Designing a minibinder against a DUF779 protein

The target is a DUF779 domain-containing protein from Actinomycetes, and the sequence used here may be one domain of it.

Target sequence: MSHLVAVTPAAAELIRSLRGQHGPLMFHQSGGCCDGSAPMCYPAGEFRTGSSDIRLAALMVDGVPEPVEFWISRAQWDRWQHTTLTIDVVPGRGSGFSLEAPEGLRFLLRSTLARRTNDLPDEPRQP

The site is mostly loops. One side includes target residues M40, Y42 and P43 in strands, followed by a loop carrying E46, F47 and R48. The other is a loop from target R93 to L99, with A101 and P102 in a helix just beyond.

The starting binder has 76 residues: QYYGSDDAMIDELARLFKARGVNLTRKRIRDEFDFYLLSPSQRQRFVQRMYRATQSPDYDHKRDVDRILDQVLAEN

Here is the predicted structure of the unmutated complex.
């Protein structure tokens, strides 16, 4: 079931770059806290999802021909299903085993409580 | 604990990560070892320390991989 997950322009640019380098991509949020935690970015298929994972969204990123799947652990889903998520990127030491790490950049999730006036299902997901 | 080959180390990491809900392919793990150009002794130490980290109830994949990788890369 799709859920609203937004992507900042900076994160979209990094996703396009990584897609060009590595082929189709995926994200997985395997643990950590809600706001400010970092999803891991992998080549699609190199993290094998299972029954403890939920496909939260299929990100449509301009310049990327296929959807980028965003997966999250069930425990995380239980905690923040009432929030809106945004994938952002900041400078910093990357995480090992996440594709952005060599770029000197770090993906992170920003989380806010869902609001009726700002929580639209068709909020611009990059066409 | 000593691991006798790169394949043995990769198999062990895959097992340890999977037990913590991080089911990475062997290829993903090998590509990371190759990318960081870890020496055989660095690979041994990384796997040995990851074994201990994944046994902790406080294990956090991103935090602990980053910490241990940084440690190993800083050593000669």
């Amino acid at each position: 079931m799709s859920h609203l997950v937004a992507v900042t322009p900076a994160a979209a640019e990094l996703i396009r770059s990584l897609r060009g380098q590595h082929g189709p991509l995926m994200f997985h949020q395997s643990g950590g806290c809600c706001d400010g935690s970092a999803p891991m970015c992998y080549p699609a298929g190199e993290f094998r999802t299972g029954s403890s994972d939920i496909r939260l969204a299929a990100l449509m990123v301009d310049g990327v021909p296929e959807p980028v799947e965003f997966w999250i652990s069930r425990a995380q889903w239980d905690r923040w299903q009432h929030t809106t998520l945004t994938i952002d990127v900041v400078p910093g030491r990357g995480s090992g085993f996440s594709l952005e790490a060599p770029e000197g950049l770090r993906f992170l999730l920003r989380s806010t409580l869902a609001r009726r006036t700002n929580d639209l299902p068709d909020e611009p997901r990059q066409p | 604990q000593y691991y006798g080959s790169d394949d043995a180390m990769i198999d062990e990491l895959a097992r340890l990560f999977k037990a913590r809900g991080v089911n990475l392919t062997r290829k993903r793990i090998r590509d990371e070892f190759d990318f960081y150009l870890l020496s055989p002794s660095q690979r041994q130490r990384f796997v040995q320390r990851m074994y201990r980290a994944t046994q902790s109830p406080d294990y956090d994949h991103k935090r602990d991989v980053d910490r241990i990788l940084d440690q190993v890369l800083a050593e000669n």

All structures and binding effects described here are computed rather than measured. Each design is made from, and compared with, the current lead, meaning the best binder so far. Replacements are always in the binder.

1. What do L24→G and K62→S together do to affinity for the target? Prediction: They reduce it sharply. In the current lead, loop residue L24 rests against target Y42, F47 and F97, while K62 in helix 4 lies against target A38, S95 and R106. The variant cannot be placed reliably on the target. Stripping a leucine from three aromatic rings is a plausible cause, but the two replacements cannot be judged separately. Neither is kept.

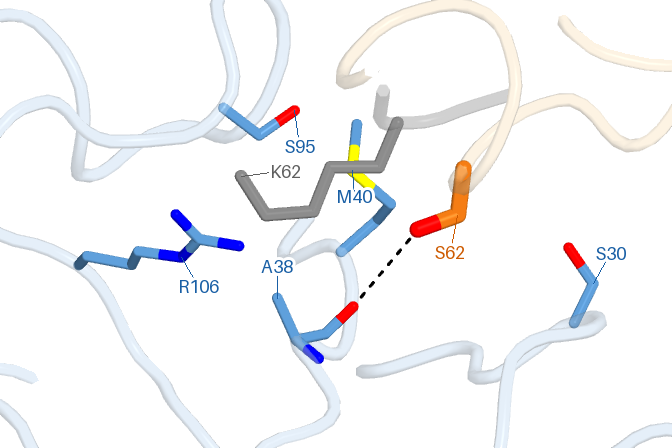
K62→S near target A38, S95 and R106, with the old side chain gray, the new one orange and target residues blue. Throughout, dashed lines are the polar contacts of just the one model drawn; a bond that most other predictions lack is treated as absent in the text.

2. Does N23→M help or hurt binding? Prediction: It hurts badly. Binder loop residue N23 lies against target R48, making one hydrogen bond between the backbones and another besides. With methionine, no dependable binding arrangement emerges, suggesting that a polar side chain helps to seat this loop. Asparagine stays.

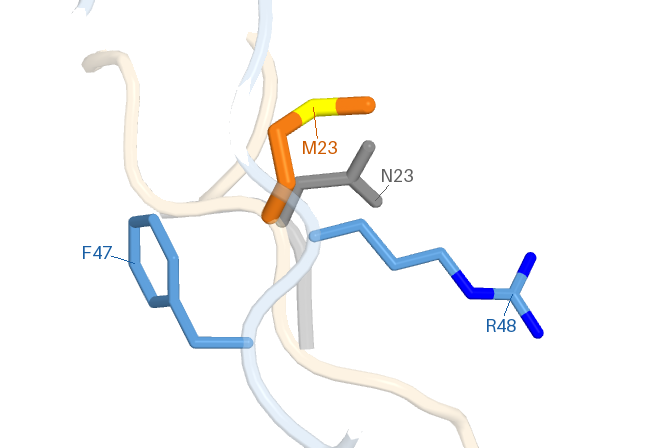
N23→M beside target F47 and R48.

3. Is G21→I harmful or helpful to the complex? Prediction: Harmful. The loop glycine only grazes target F47, whereas isoleucine meets target Y42, F47 and F97. However, the binder shifts: its backbone pairing with target R48 passes from N23 to R20, and its L24 leaves target Y42. The new hydrophobic contact apparently fails to repay that rearrangement, and the replacement is dropped.

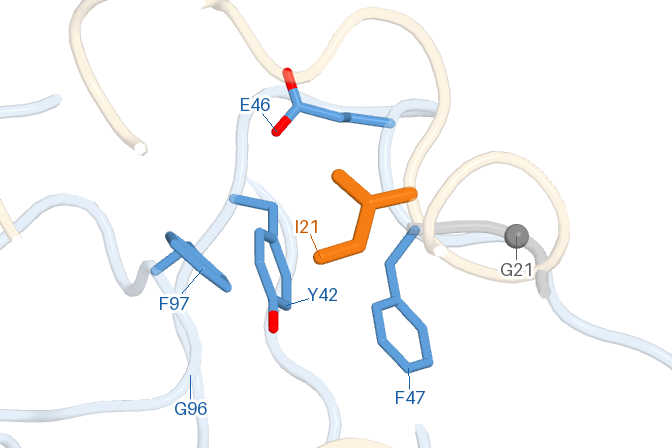
G21→I with target Y42, F47 and F97, the old binder overlaid on the new pose.

4. Is the T25→W variant expected to bind more strongly? Prediction: No, it appears to bind more weakly. Like threonine, tryptophan in this loop pairs with the backbone of target E46 and touches target E46 and R48. It adds a hydrogen bond to the backbone of target G45, and binder D60 and H61 gain contacts too. These gains do not explain the decline. The starting binder remains the current lead.

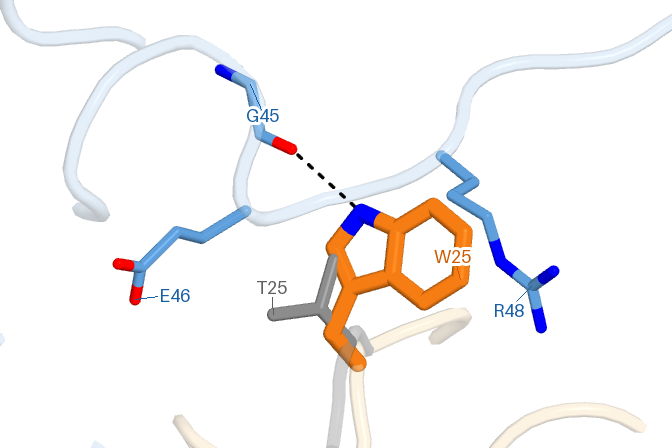
T25→W beside target G45, E46 and R48.

5. Does E32→Q cost anything in binding? Prediction: No, it gains a great deal. Both side chains lie against target F97 from helix 2, but the binder settles differently. Its G21 now pairs backbones with target R48, and its N23 moves from that partner to target E46. Binder L24 trades target Y42 for E46. A neutral amide is probably easier to bury beside an aromatic ring than a charged carboxylate. This design becomes the current lead.

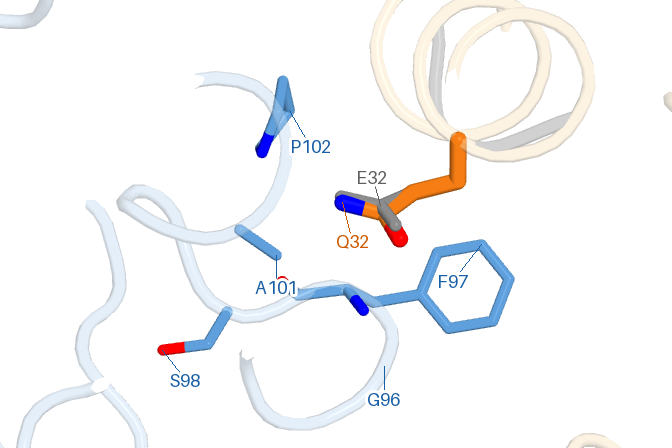
E32→Q with target F97, S98 and P102, the old binder overlaid on the new pose.

6. What does V65→E do to affinity? Prediction: It reduces it. Valine in helix 4 sits against target G96 and F97, while glutamate only brushes these and target M40. A charge seems a poor substitute for a compact hydrophobic group on this nonpolar patch. Valine is retained.

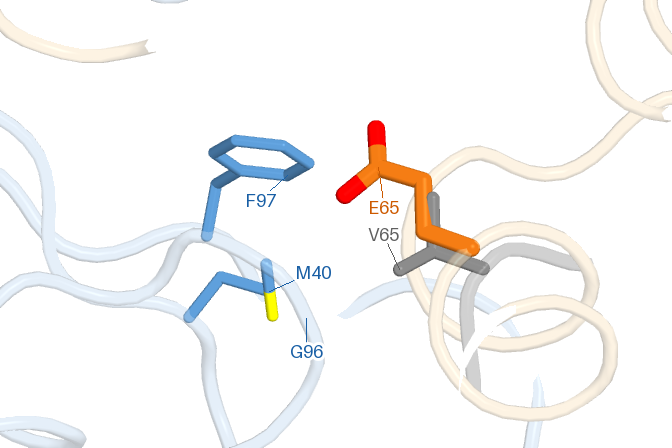
V65→E near target M40, G96 and F97.

7. Does R28→D help or hurt? Prediction: It hurts severely. In the current lead, R28 in helix 2 links both sides of the site, forming a salt bridge with target E46, bonding to the backbone of target F97 and touching target L99. The variant has no trustworthy placement. Aspartate is probably too short for that span and may repel the target's glutamate. The design is discarded.

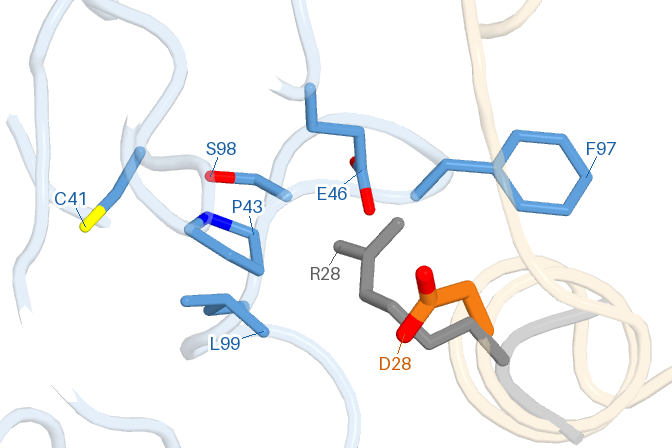
R28→D with target E46, F97 and L99, the variant overlaid on the earlier pose.

8. Are L24→M and F33→I together harmful or helpful to the complex? Prediction: Helpful. Methionine keeps the loop leucine's contacts with target E46 and F97. In helix 2, isoleucine just reaches target F97, where phenylalanine has no consistent target contact. Binder R28 gains contact with target P43 and binder Q32 bonds to the backbone of target S98, although binder D66 loses a hydrogen bond to target S95. The pair may refine the fit around target F97, but neither can be credited alone. Both enter the current lead.

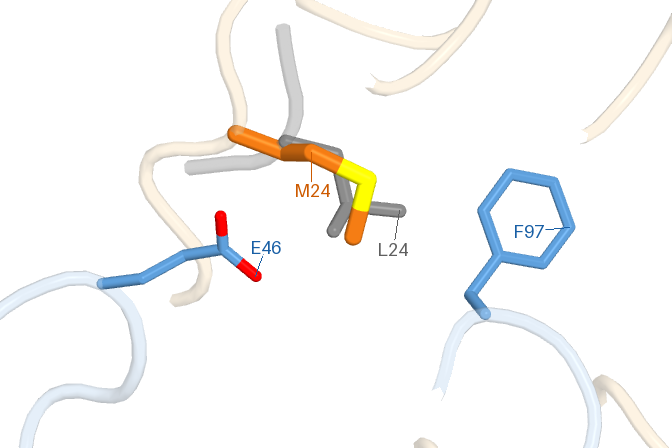
L24→M beside target E46 and F97.

9. Is the Y36→W variant expected to bind more strongly? Prediction: No, it appears comparable. Tyrosine in helix 2 leans on target R93, and tryptophan instead covers target G96 and F97. Meanwhile binder Q32, F46 and V65 each lose a contact with that target loop. The gains and losses may cancel, and tyrosine stays.

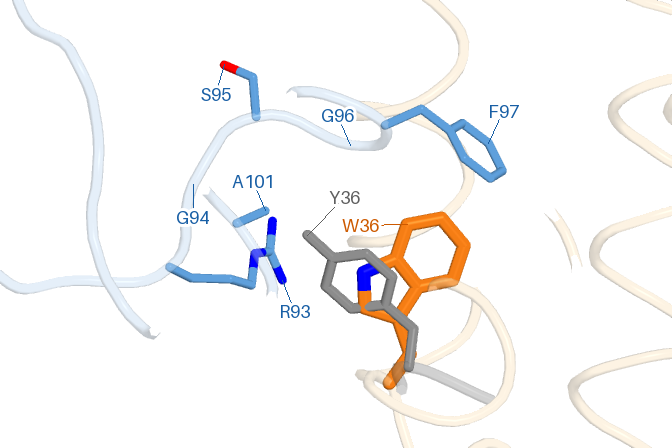
Y36→W near target R93, G96 and F97.

10. Do M24→W and V65→N cost anything in binding? Prediction: Yes, much of it is lost. Binder M24 and V65 both touch target F97 in the current lead, and the variant's position on the target is uncertain. Tryptophan may be too bulky, asparagine too polar, or both. Neither is carried forward.

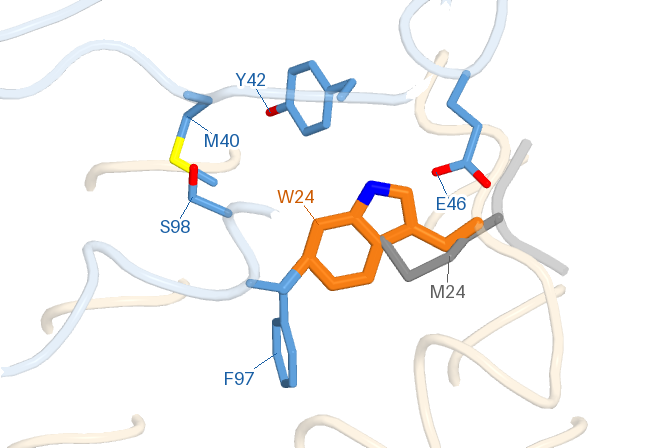
M24→W near target Y42, E46 and F97.

11. What does N23→H do to affinity? Prediction: It leaves it about the same. Histidine preserves the backbone pairing with target E46 and adds a hydrogen bond and contact with target R48, without evident benefit. This fits a tolerance for polar side chains here, although methionine is tested only before the binder's shift in design 5. The current lead stands.

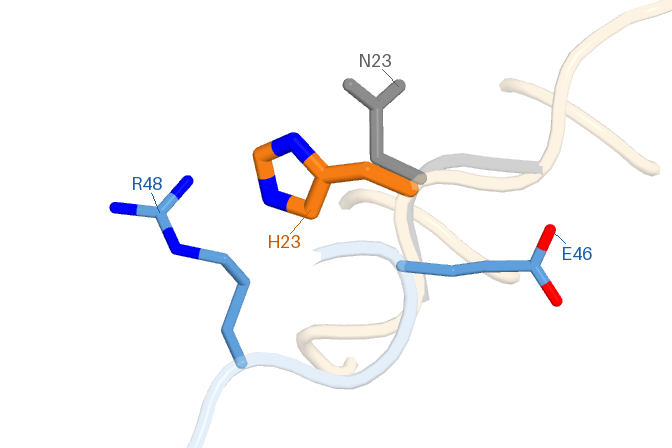
N23→H beside target E46 and R48.

12. Does V22→R help or hurt? Prediction: It hurts greatly. Either side chain touches target F47 from the binder loop. Elsewhere, binder H61 leaves target Y42 and bonds to the backbone of target G96. These small changes hardly explain so large a decline, though partly burying a charge against an aromatic ring may contribute. Valine stays.

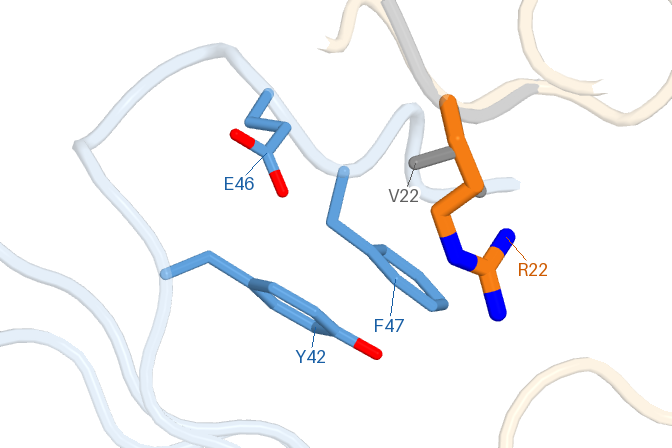
V22→R near target Y42, E46 and F47.

13. Is D66→S harmful or helpful to the complex? Prediction: Neither; it is roughly neutral. Serine in helix 4 gives up aspartate's contact with target S95 but keeps the hydrogen bond to the backbone of target G96. Binder K62 swaps packing against target A38 for a bond to its backbone. A smaller polar group seems sufficient, but it is not adopted.

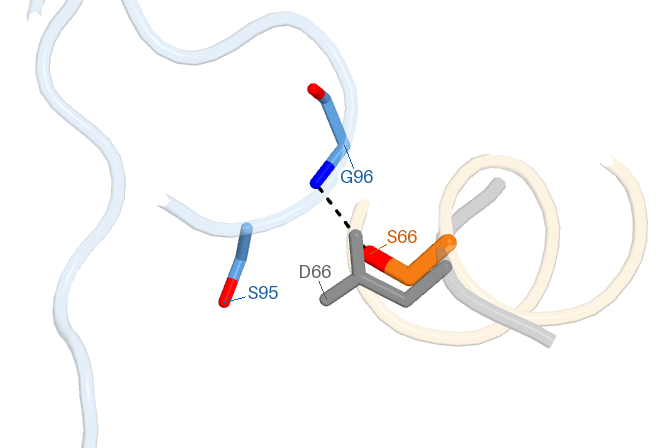
D66→S beside target S95 and G96.

14. Is the D66→N variant expected to bind more strongly? Prediction: No, it appears to bind about as well. Asparagine retains both contacts with target S95 and G96, while binder K62 exchanges packing on target A38 for hydrogen bonds to target Q29, S30 and A38. As with serine, the negative charge seems dispensable. The current lead is unchanged.

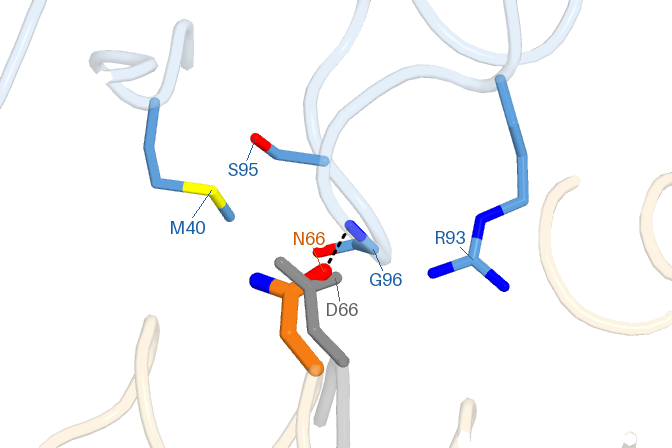
D66→N near target R93, S95 and G96.

15. Does D60→E cost anything in binding? Prediction: No appreciable cost; binding holds. The loop aspartate hydrogen-bonds to target S30, which the longer glutamate only skims, and binder R28 loses contact with target P43. Neither interaction appears decisive. Aspartate is retained.

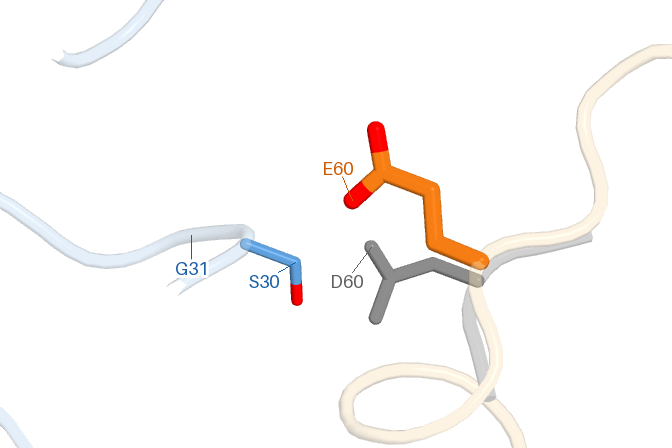
D60→E beside target S30 and G31.

16. What does R28→K do to affinity? Prediction: It reduces it steeply. Lysine still touches target P43 and L99 and reaches target H22, but lacks the salt bridge to target E46 and the bond to the backbone of target F97. Binder M24 also leaves target E46. Positive charge alone seems insufficient: arginine's broad guanidinium group can donate hydrogen bonds to widely spaced partners at once. Arginine stays.

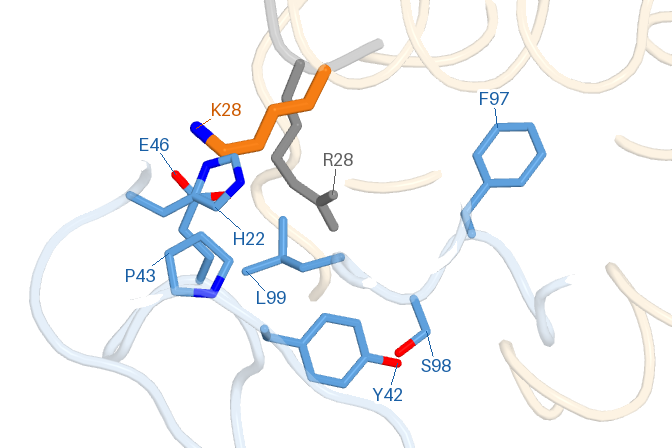
R28→K among target P43, E46, F97 and L99.

17. Do R28→L and K62→E together help or hurt? Prediction: They hurt a great deal. Leucine touches target Y42 and E46 but cannot make arginine's polar links, while glutamate keeps lysine's contacts with target A38 and M40. The binder loop slips back to its starting backbone pairing. The other replacements of binder R28 make its loss the likelier cause, although K62→E may contribute. Both are dropped.

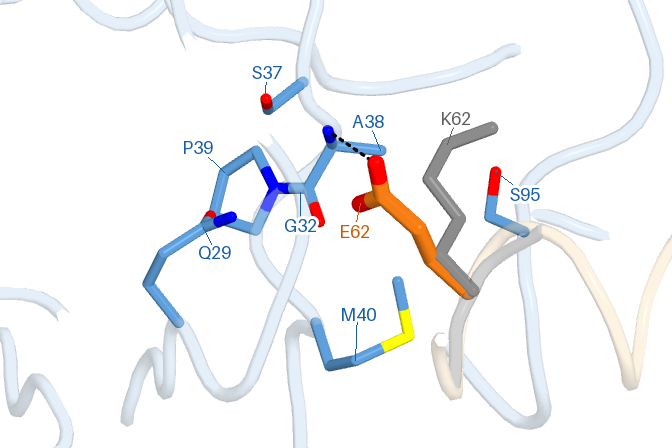
K62→E with target A38, M40 and S95, the old binder overlaid on the new pose.

18. Is F35→H harmful or helpful to the complex? Prediction: Helpful. Histidine in helix 2 keeps phenylalanine's contacts with target A101 and P102 and adds hydrogen bonds to the backbones of target R93 and A101. Binder Y36 gains contact with target A101, and binder Y36 and D66 both gain bonds to target S95. A ring with polar atoms probably suits the exposed backbone here. The replacement is kept.

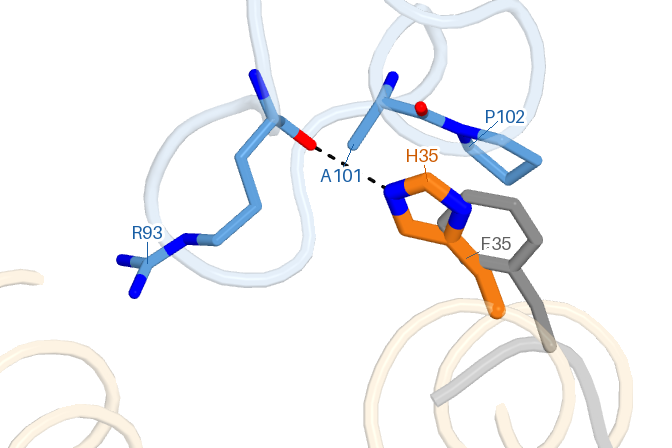
F35→H beside target R93, A101 and P102.

Design 18 is the best overall. It carries L24→M, E32→Q, F33→I and F35→H, has a confidently modelled interface, and is predicted to bind far better than the starting binder.

Final sequence: QYYGSDDAMIDELARLFKARGVNMTRKRIRDQIDHYLLSPSQRQRFVQRMYRATQSPDYDHKRDVDRILDQVLAEN

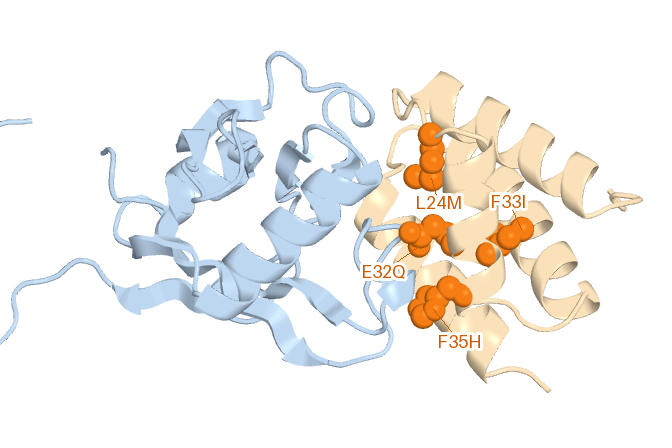
The final complex, with the target pale blue, the binder pale orange and side chains that differ from the start as orange spheres.

What does this target want from a binder? The predictions favor an uncharged, mostly hydrophobic enclosure for target F97, formed by binder F17, M24, Q32, I33, Y36, F46 and V65. They strongly favor arginine at binder position 28, joining target E46 to the backbone of target F97, and glutamine over glutamate at binder position 32. At binder position 35, they prefer a ring that can also hydrogen-bond. The favored binder loop has glycine at 21, valine at 22 and a polar residue at 23, with its backbone paired to target R48 and E46.

The predictions tolerate the polar alternatives tried at binder positions 60 and 66, and tryptophan at 36. They argue against arginine at 22, glutamate at 65, methionine at 23, added bulk at 21 or 25, and even lysine in place of R28. Glycine and tryptophan at binder position 24 are also suspect, though each is tested only alongside another replacement.